Fitting a nanobody to an IS110 family transposase

A protein surface that mixes oily side chains with charges of both signs poses an awkward chemical problem. A binder has to cover the nonpolar parts without burying a charge that has no partner. Here that surface belonged to a bacterial IS110 family transposase, possibly just one domain of it, and the binder was a 126-residue nanobody. All structures and changes in binding were computed, and none was checked by measurement.

The target sequence was: MKFYIKQHKYYCSIDLHTRSMYVCILDSKSQVKFHKNIKTSPDALMKAIKPYLDDLVVAHVLPALGSRFL

The starting nanobody was: QVQLQESGGGLVAAGGSLRLSCAASGNISSGTVLGWYRQAPGKERELVASIDSDGDTNYADSVKGRFTISRDNAKNTVYLAMASLKPEDTAVYYCAAIRVRLSGLGGGSFDRYYYWGQGTQVTVSS

A model of the two together, with the target as the first chain:
Amino acid sequence: MKFYIKQHKYYCSIDLHTRSMYVCILDSKSQVKFHKNIKTSPDALMKAIKPYLDDLVVAHVLPALGSRFL
Amino acid sequence: QVQLQESGGGLVAAGGSLRLSCAASGNISSGTVLGWYRQAPGKERELVASIDSDGDTNYADSVKGRFTISRDNAKNTVYLAMASLKPEDTAVYYCAAIRVRLSGLGGGSFDRYYYWGQGTQVTVSS
């Protein structure tokens, strides 16, 4: 089993819903850099992560309840 | 998709100035960030400057106050004005277009897509 041990400057998690997503960005010391519910769109996501594009990894993308009630 | 062509690199004395240009062709969506990366020998490629469709910019700390990114939407061209150049700025400079895709299918996924130019060499002599 290989595992990835490189540390990154920024870690992003996304709680994805149909119309909105909760985006959290932490630095390597677990300090919060971004923590906001934003519109589900590529444009909104890019605006949120753009300051951190140098060394950001998306650790989690979690789909939630959005599609269950259609 | 997106094609990128850099120009303007060369040899310049320390303290000098250069302007890099990157002509972009193809479909450039409103969510696309345009930018400049550089890679010096023996180092990782690093972001130098970026600009989005609204004109919002970001800079690496090492170039703040010396470099300016700008965009001419009519020519679909992004520029990097470099002033007060130092030997440490010596690198291959790459134009980049950056997009993201987000999908909830299959438990969620996030993709970043980079489109790269061929690069242009900037050499700063002391």

Residues are numbered sequentially along each chain, not by an antibody scheme. Each variant was made from the best design so far, the reference, and compared with it. The first reference was the starting nanobody, which had no reliable modelled position on the target.

S109V, in CDR3, was a non-event for predicted binding. Valine offers more nonpolar surface than serine, but the binder could not be placed with confidence either way, and the reference stayed.

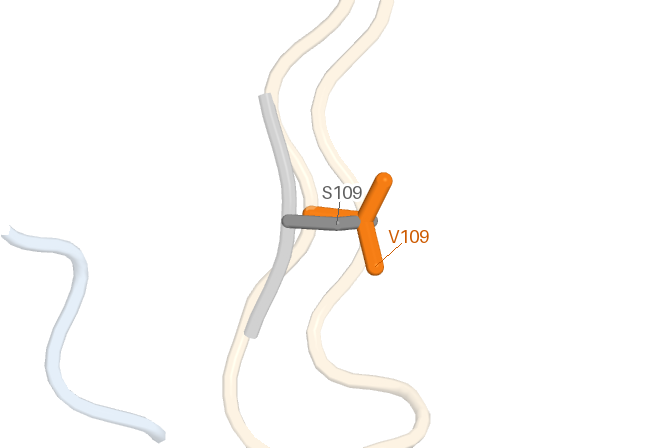
The S109V edit, with no target residue near enough to draw; close-ups show the old side chain in gray, the new one in orange and target residues in blue. Throughout, dashed lines are the polar contacts of just the one model drawn; only those that persist from model to model count as bonds in the text.

With G31Y in CDR1, the binder's hold was expected to stay much the same. The docking remained uncertain, so there were no trustworthy contacts by which to judge the added ring. The edit was dropped.

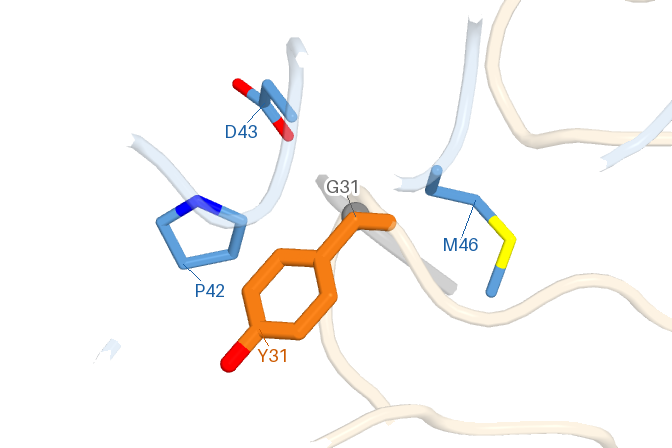
G31Y, with target Pro42, Asp43 and Met46.

For N58D, in CDR2, the computed verdict was far better. The binder now settled into a definite pose, with Asp58 forming a salt bridge to target Lys50. Aspartate is nearly the same shape as asparagine but carries a negative charge, so I infer that pairing with the lysine helped fix the orientation. This variant became the reference.

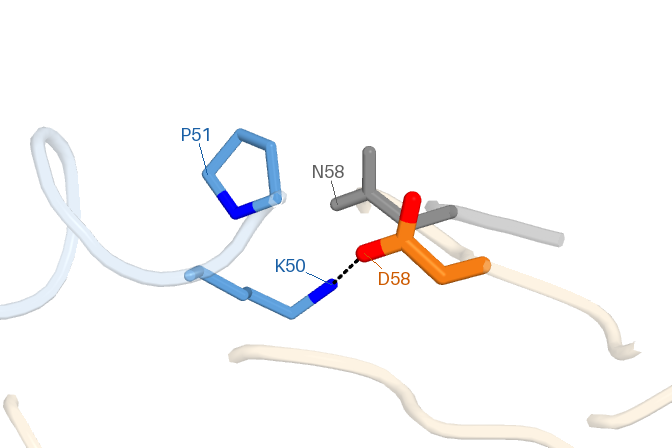
N58D, with target Lys50 and Pro51.

Grafting I98M onto that reference loosened its modelled grip. Ile98, in CDR3, had packed against target Leu53, whereas methionine only grazed Leu53 and Met46. A branched, fairly rigid side chain probably filled this spot better than a flexible one. Isoleucine stayed.

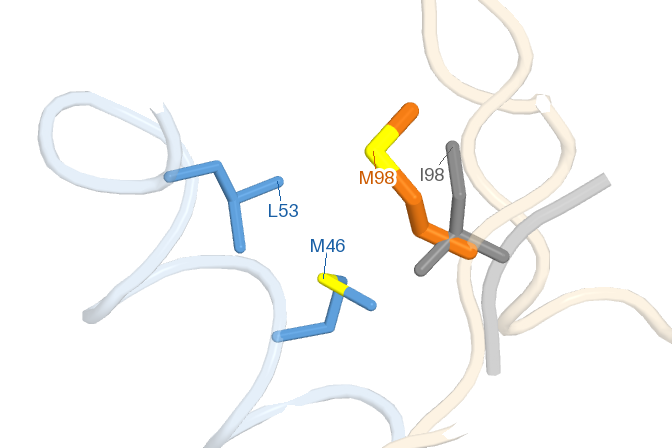
I98M, with target Met46 and Leu53.

S50P, in CDR2, came out as a loss for predicted binding. The binder's Ser50 had hydrogen-bonded to target Lys50, and proline simply rested against it. The backbone of framework Leu47 gained a hydrogen bond to target Asp54, but Asp58 lost its salt bridge and Val100 lost its packing on target Leu45. I suspect that proline's constrained ring disturbed its neighbours. It was not kept.

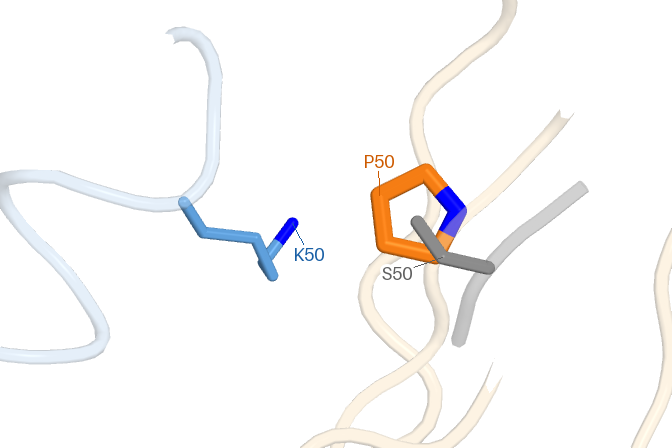
S50P, with target Lys50.

With V33A in CDR1, the hold was predicted to tighten. Valine had lain against target Met46 and Lys50, and alanine retained only Met46. The binder's Ser50 switched from hydrogen bonding to packing against Lys50, Asp58 picked up target Pro51, and Ser30 gave up a hydrogen bond to target Asp43. The smaller side chain may have let CDR2 seat more comfortably, outweighing the lost bonds. The reference now carried N58D/V33A.

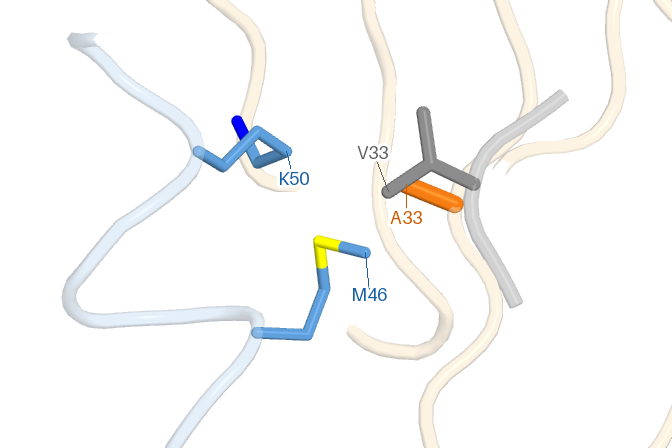
V33A, with target Met46 and Lys50.

In a word, G107R was neutral in the calculation. Gly107, in CDR3, had brushed target Val61 and Pro63, and arginine brushed only Pro63. Its charge found no partner at what looked like the rim of the interface, and the reference was unchanged.

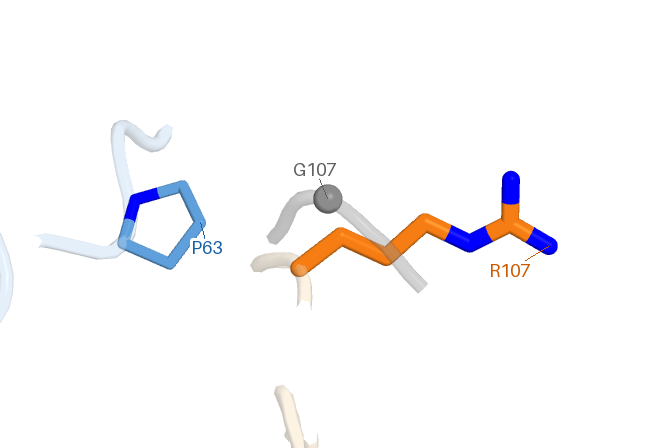
G107R, with target Pro63.

Adding G31D greatly weakened the predicted grip. The backbone of Gly31 had hydrogen-bonded to target Asp43, and with aspartate there the binder no longer docked convincingly. Repulsion between the two acids is plausible, as is a lack of room for a side chain, and this variant could not separate the two. Glycine stayed.

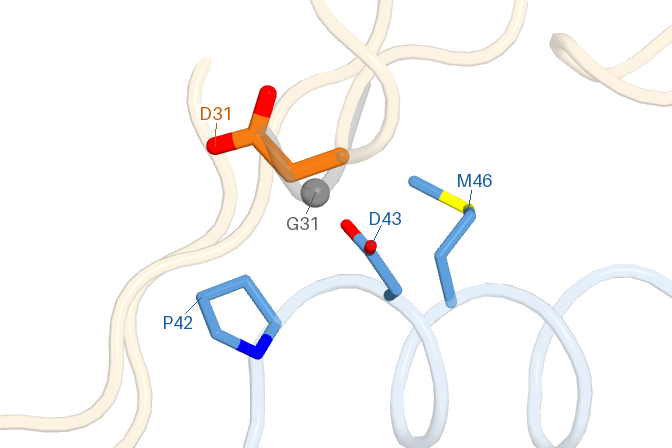
G31D, with target Pro42, Asp43 and Met46.

Y114E, in CDR3, made little difference to computed binding. Tyrosine had only skimmed target Leu53, and glutamate made no lasting contact. Elsewhere, Ala33 gained packing on target Lys50, Ser53 gained a hydrogen bond to target Asp43, and Arg112 moved its hydrogen bond from the backbone of target Leu56 to that of Leu53. The ring apparently contributed little, and the edit was set aside.

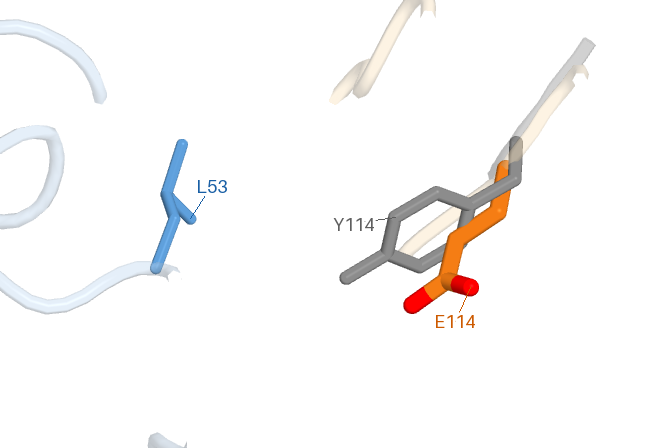
Y114E, with target Leu53.

With F110L, also in CDR3, the modelled hold stayed about level. Phenylalanine had packed against target Leu45, Ile49 and Val58, and the smaller leucine kept the latter two. Meanwhile the binder's Val100 reached Ile49, and its Tyr37 packed against and hydrogen-bonded to target Asp54, perhaps making up the difference. The reference kept phenylalanine.

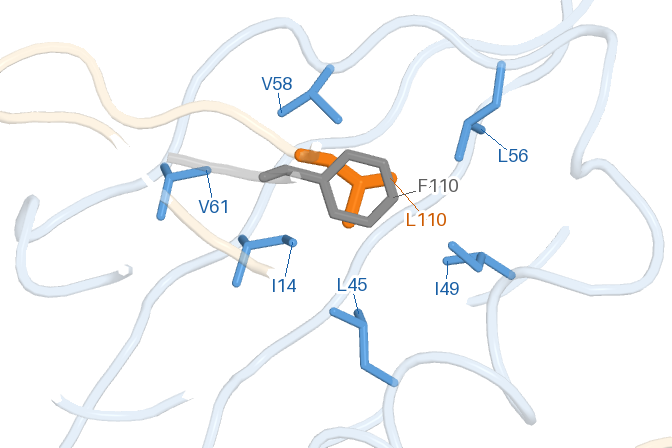
F110L, with target residues including Leu45, Ile49 and Val58.

The prediction for S50T was better. Serine and threonine both packed against target Lys50, so the contacts alone did not explain the gain. Threonine's extra methyl group may fit the lysine's hydrocarbon stem more snugly, without the backbone constraint that proline imposed. The reference became N58D/V33A/S50T.

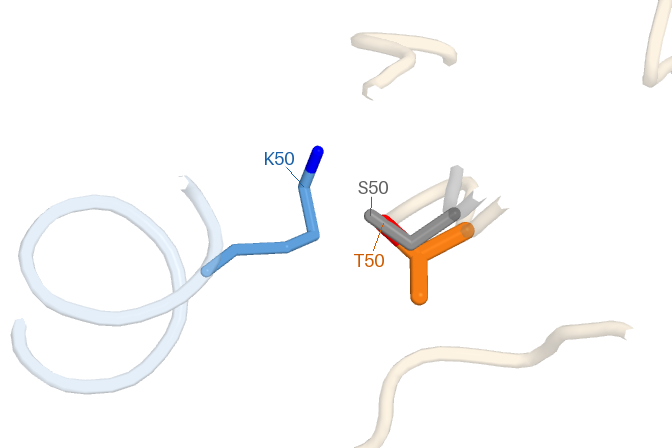
S50T, with target Lys50.

Putting L102Y into CDR3 left the predicted grip essentially unchanged. Like leucine, tyrosine nestled among target Leu16, Met21, Thr40, Ser41, Pro42 and Leu45, and it added a hydrogen bond to the backbone of Ser41. However, the binder's Val100 lost target Pro42 and Leu45, and Phe110 lost target Cys12. The larger ring seemed to gain its bond at its neighbours' expense, and leucine stayed.

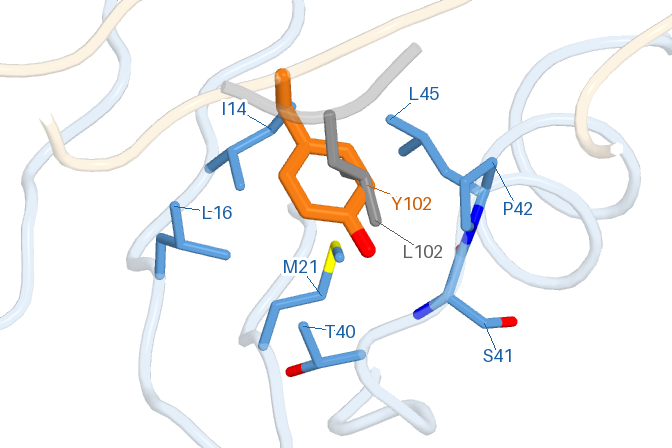
L102Y, with target residues including Leu16, Met21, Ser41, Pro42 and Leu45.

G31R was a large loss for computed binding. Arginine lay against target Pro42 in place of glycine's backbone bond to Asp43, and the pose shifted. Ser30 gained a hydrogen bond to Asp43, but Leu102 left target Thr40 and Ser41, and Phe110 left Cys12. With both signs of charge faring badly, repulsion alone could not account for this position, and crowding looked likelier. The edit was discarded.

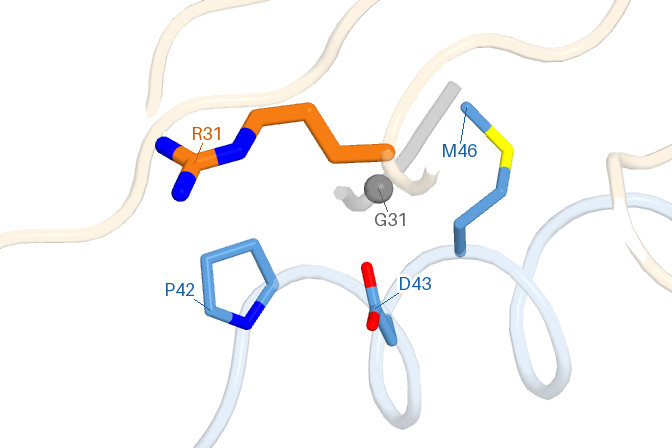
G31R, with target Pro42, Asp43 and Met46.

With S109G, the hold was expected to remain about as it was. Serine had made glancing contact with target Ile14 and Val58, and glycine did the same while also brushing His60. The binder's Gly108 gained a backbone-to-backbone hydrogen bond with Ile14, while Arg112 stopped packing on target Leu56. These changes may have cancelled, and the reference stood.

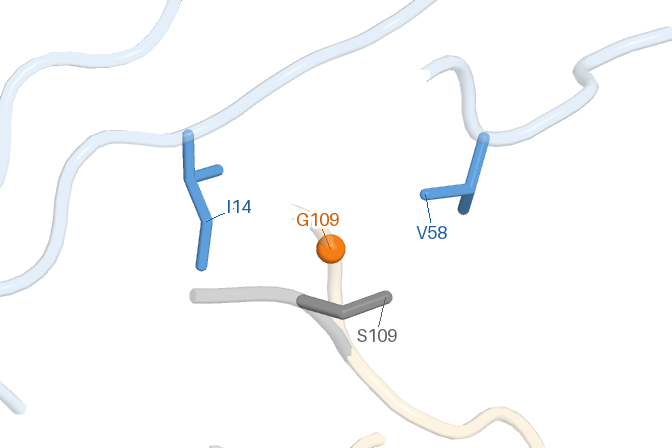
S109G, with target Ile14 and Val58.

I would sum up D56E, in CDR2, as neutral by prediction. Both acids hydrogen-bonded through their backbone to target Lys50, but the longer glutamate moved the salt bridge from Lys50 to target Lys47. One lysine seemed as good a partner as the other, and aspartate was retained.

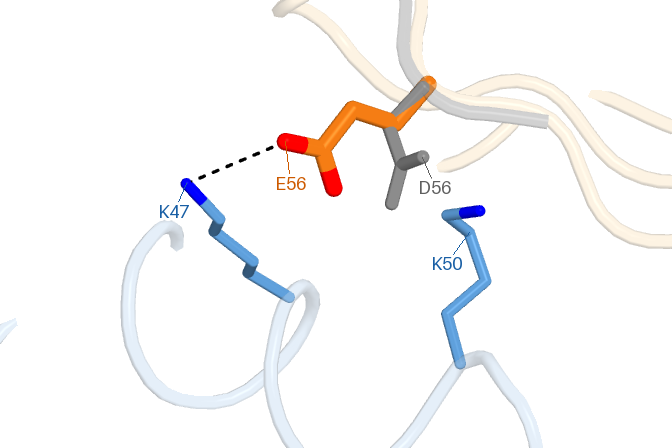
D56E, with target Lys47 and Lys50.

Grafted onto the current reference, G31Y sharply loosened the modelled grip. The backbone bond to target Asp43 vanished, tyrosine found no stable contact, and the pose shifted. The binder's Leu102 moved from target Thr40 and Ser41 toward Ile14, Val61 and Phe69, and Phe110 lost Cys12. The same edit had been neutral in the starting design, presumably because there was then no settled interface to spoil. Glycine was kept.

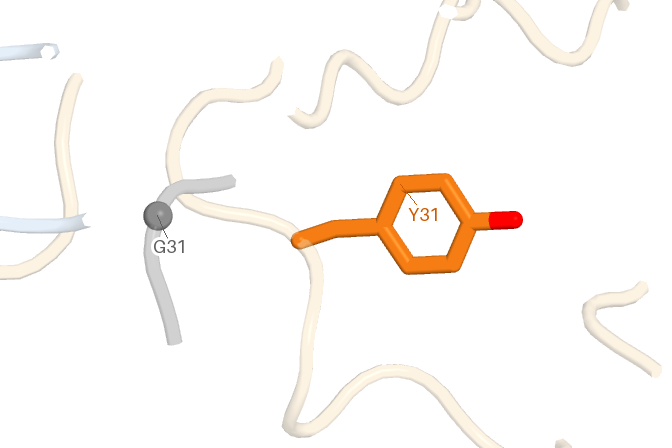
G31Y, with the old binder laid onto the new pose and no target residue close enough to draw.

The best design overall was therefore N58D/V33A/S50T, with a confidently modelled interface and far better predicted binding than the start.

Its sequence was: QVQLQESGGGLVAAGGSLRLSCAASGNISSGTALGWYRQAPGKERELVATIDSDGDTDYADSVKGRFTISRDNAKNTVYLAMASLKPEDTAVYYCAAIRVRLSGLGGGSFDRYYYWGQGTQVTVSS

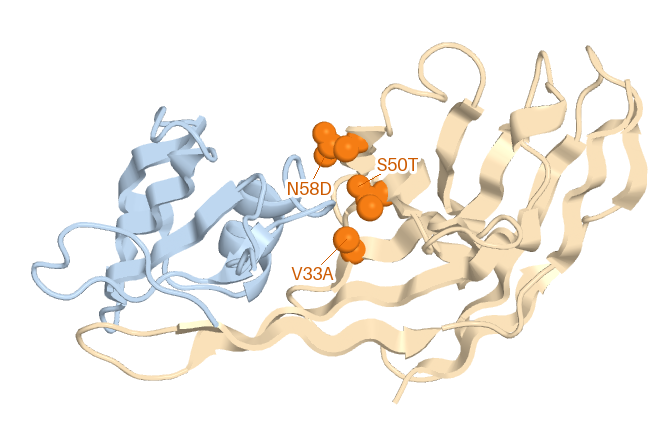
The whole final complex, with the target in pale blue, the binder in pale orange and side chains that differ from the start as orange spheres.

The predictions favored acidic CDR2 side chains facing the target's helical lysines, with Asp52 and Asp54 paired to Lys47, and Asp56 and Asp58 to Lys50. Of these, only the charge at 58 was tested against a neutral residue, and glutamate served equally at 56. Close by, the models preferred threonine at binder position 50 against Lys50, a small alanine at 33 against target Met46, and glycine at 31, whose backbone bonded to target Asp43.

They also favored nonpolar CDR3 side chains over the target's oily helix and strand surface. Ile98 and Val100 covered target Met46, Leu102 sat among Leu16, Met21, Pro42 and Leu45, and Phe110 lay against Ile14, Ile49 and Val58. Tyrosine at 102 and leucine at 110 were tolerated without gain, as were the edits at the peripheral positions 107, 109 and 114. The choices to avoid, by these predictions, were proline at 50, methionine at 98 and, above all, a charged or bulky side chain at 31.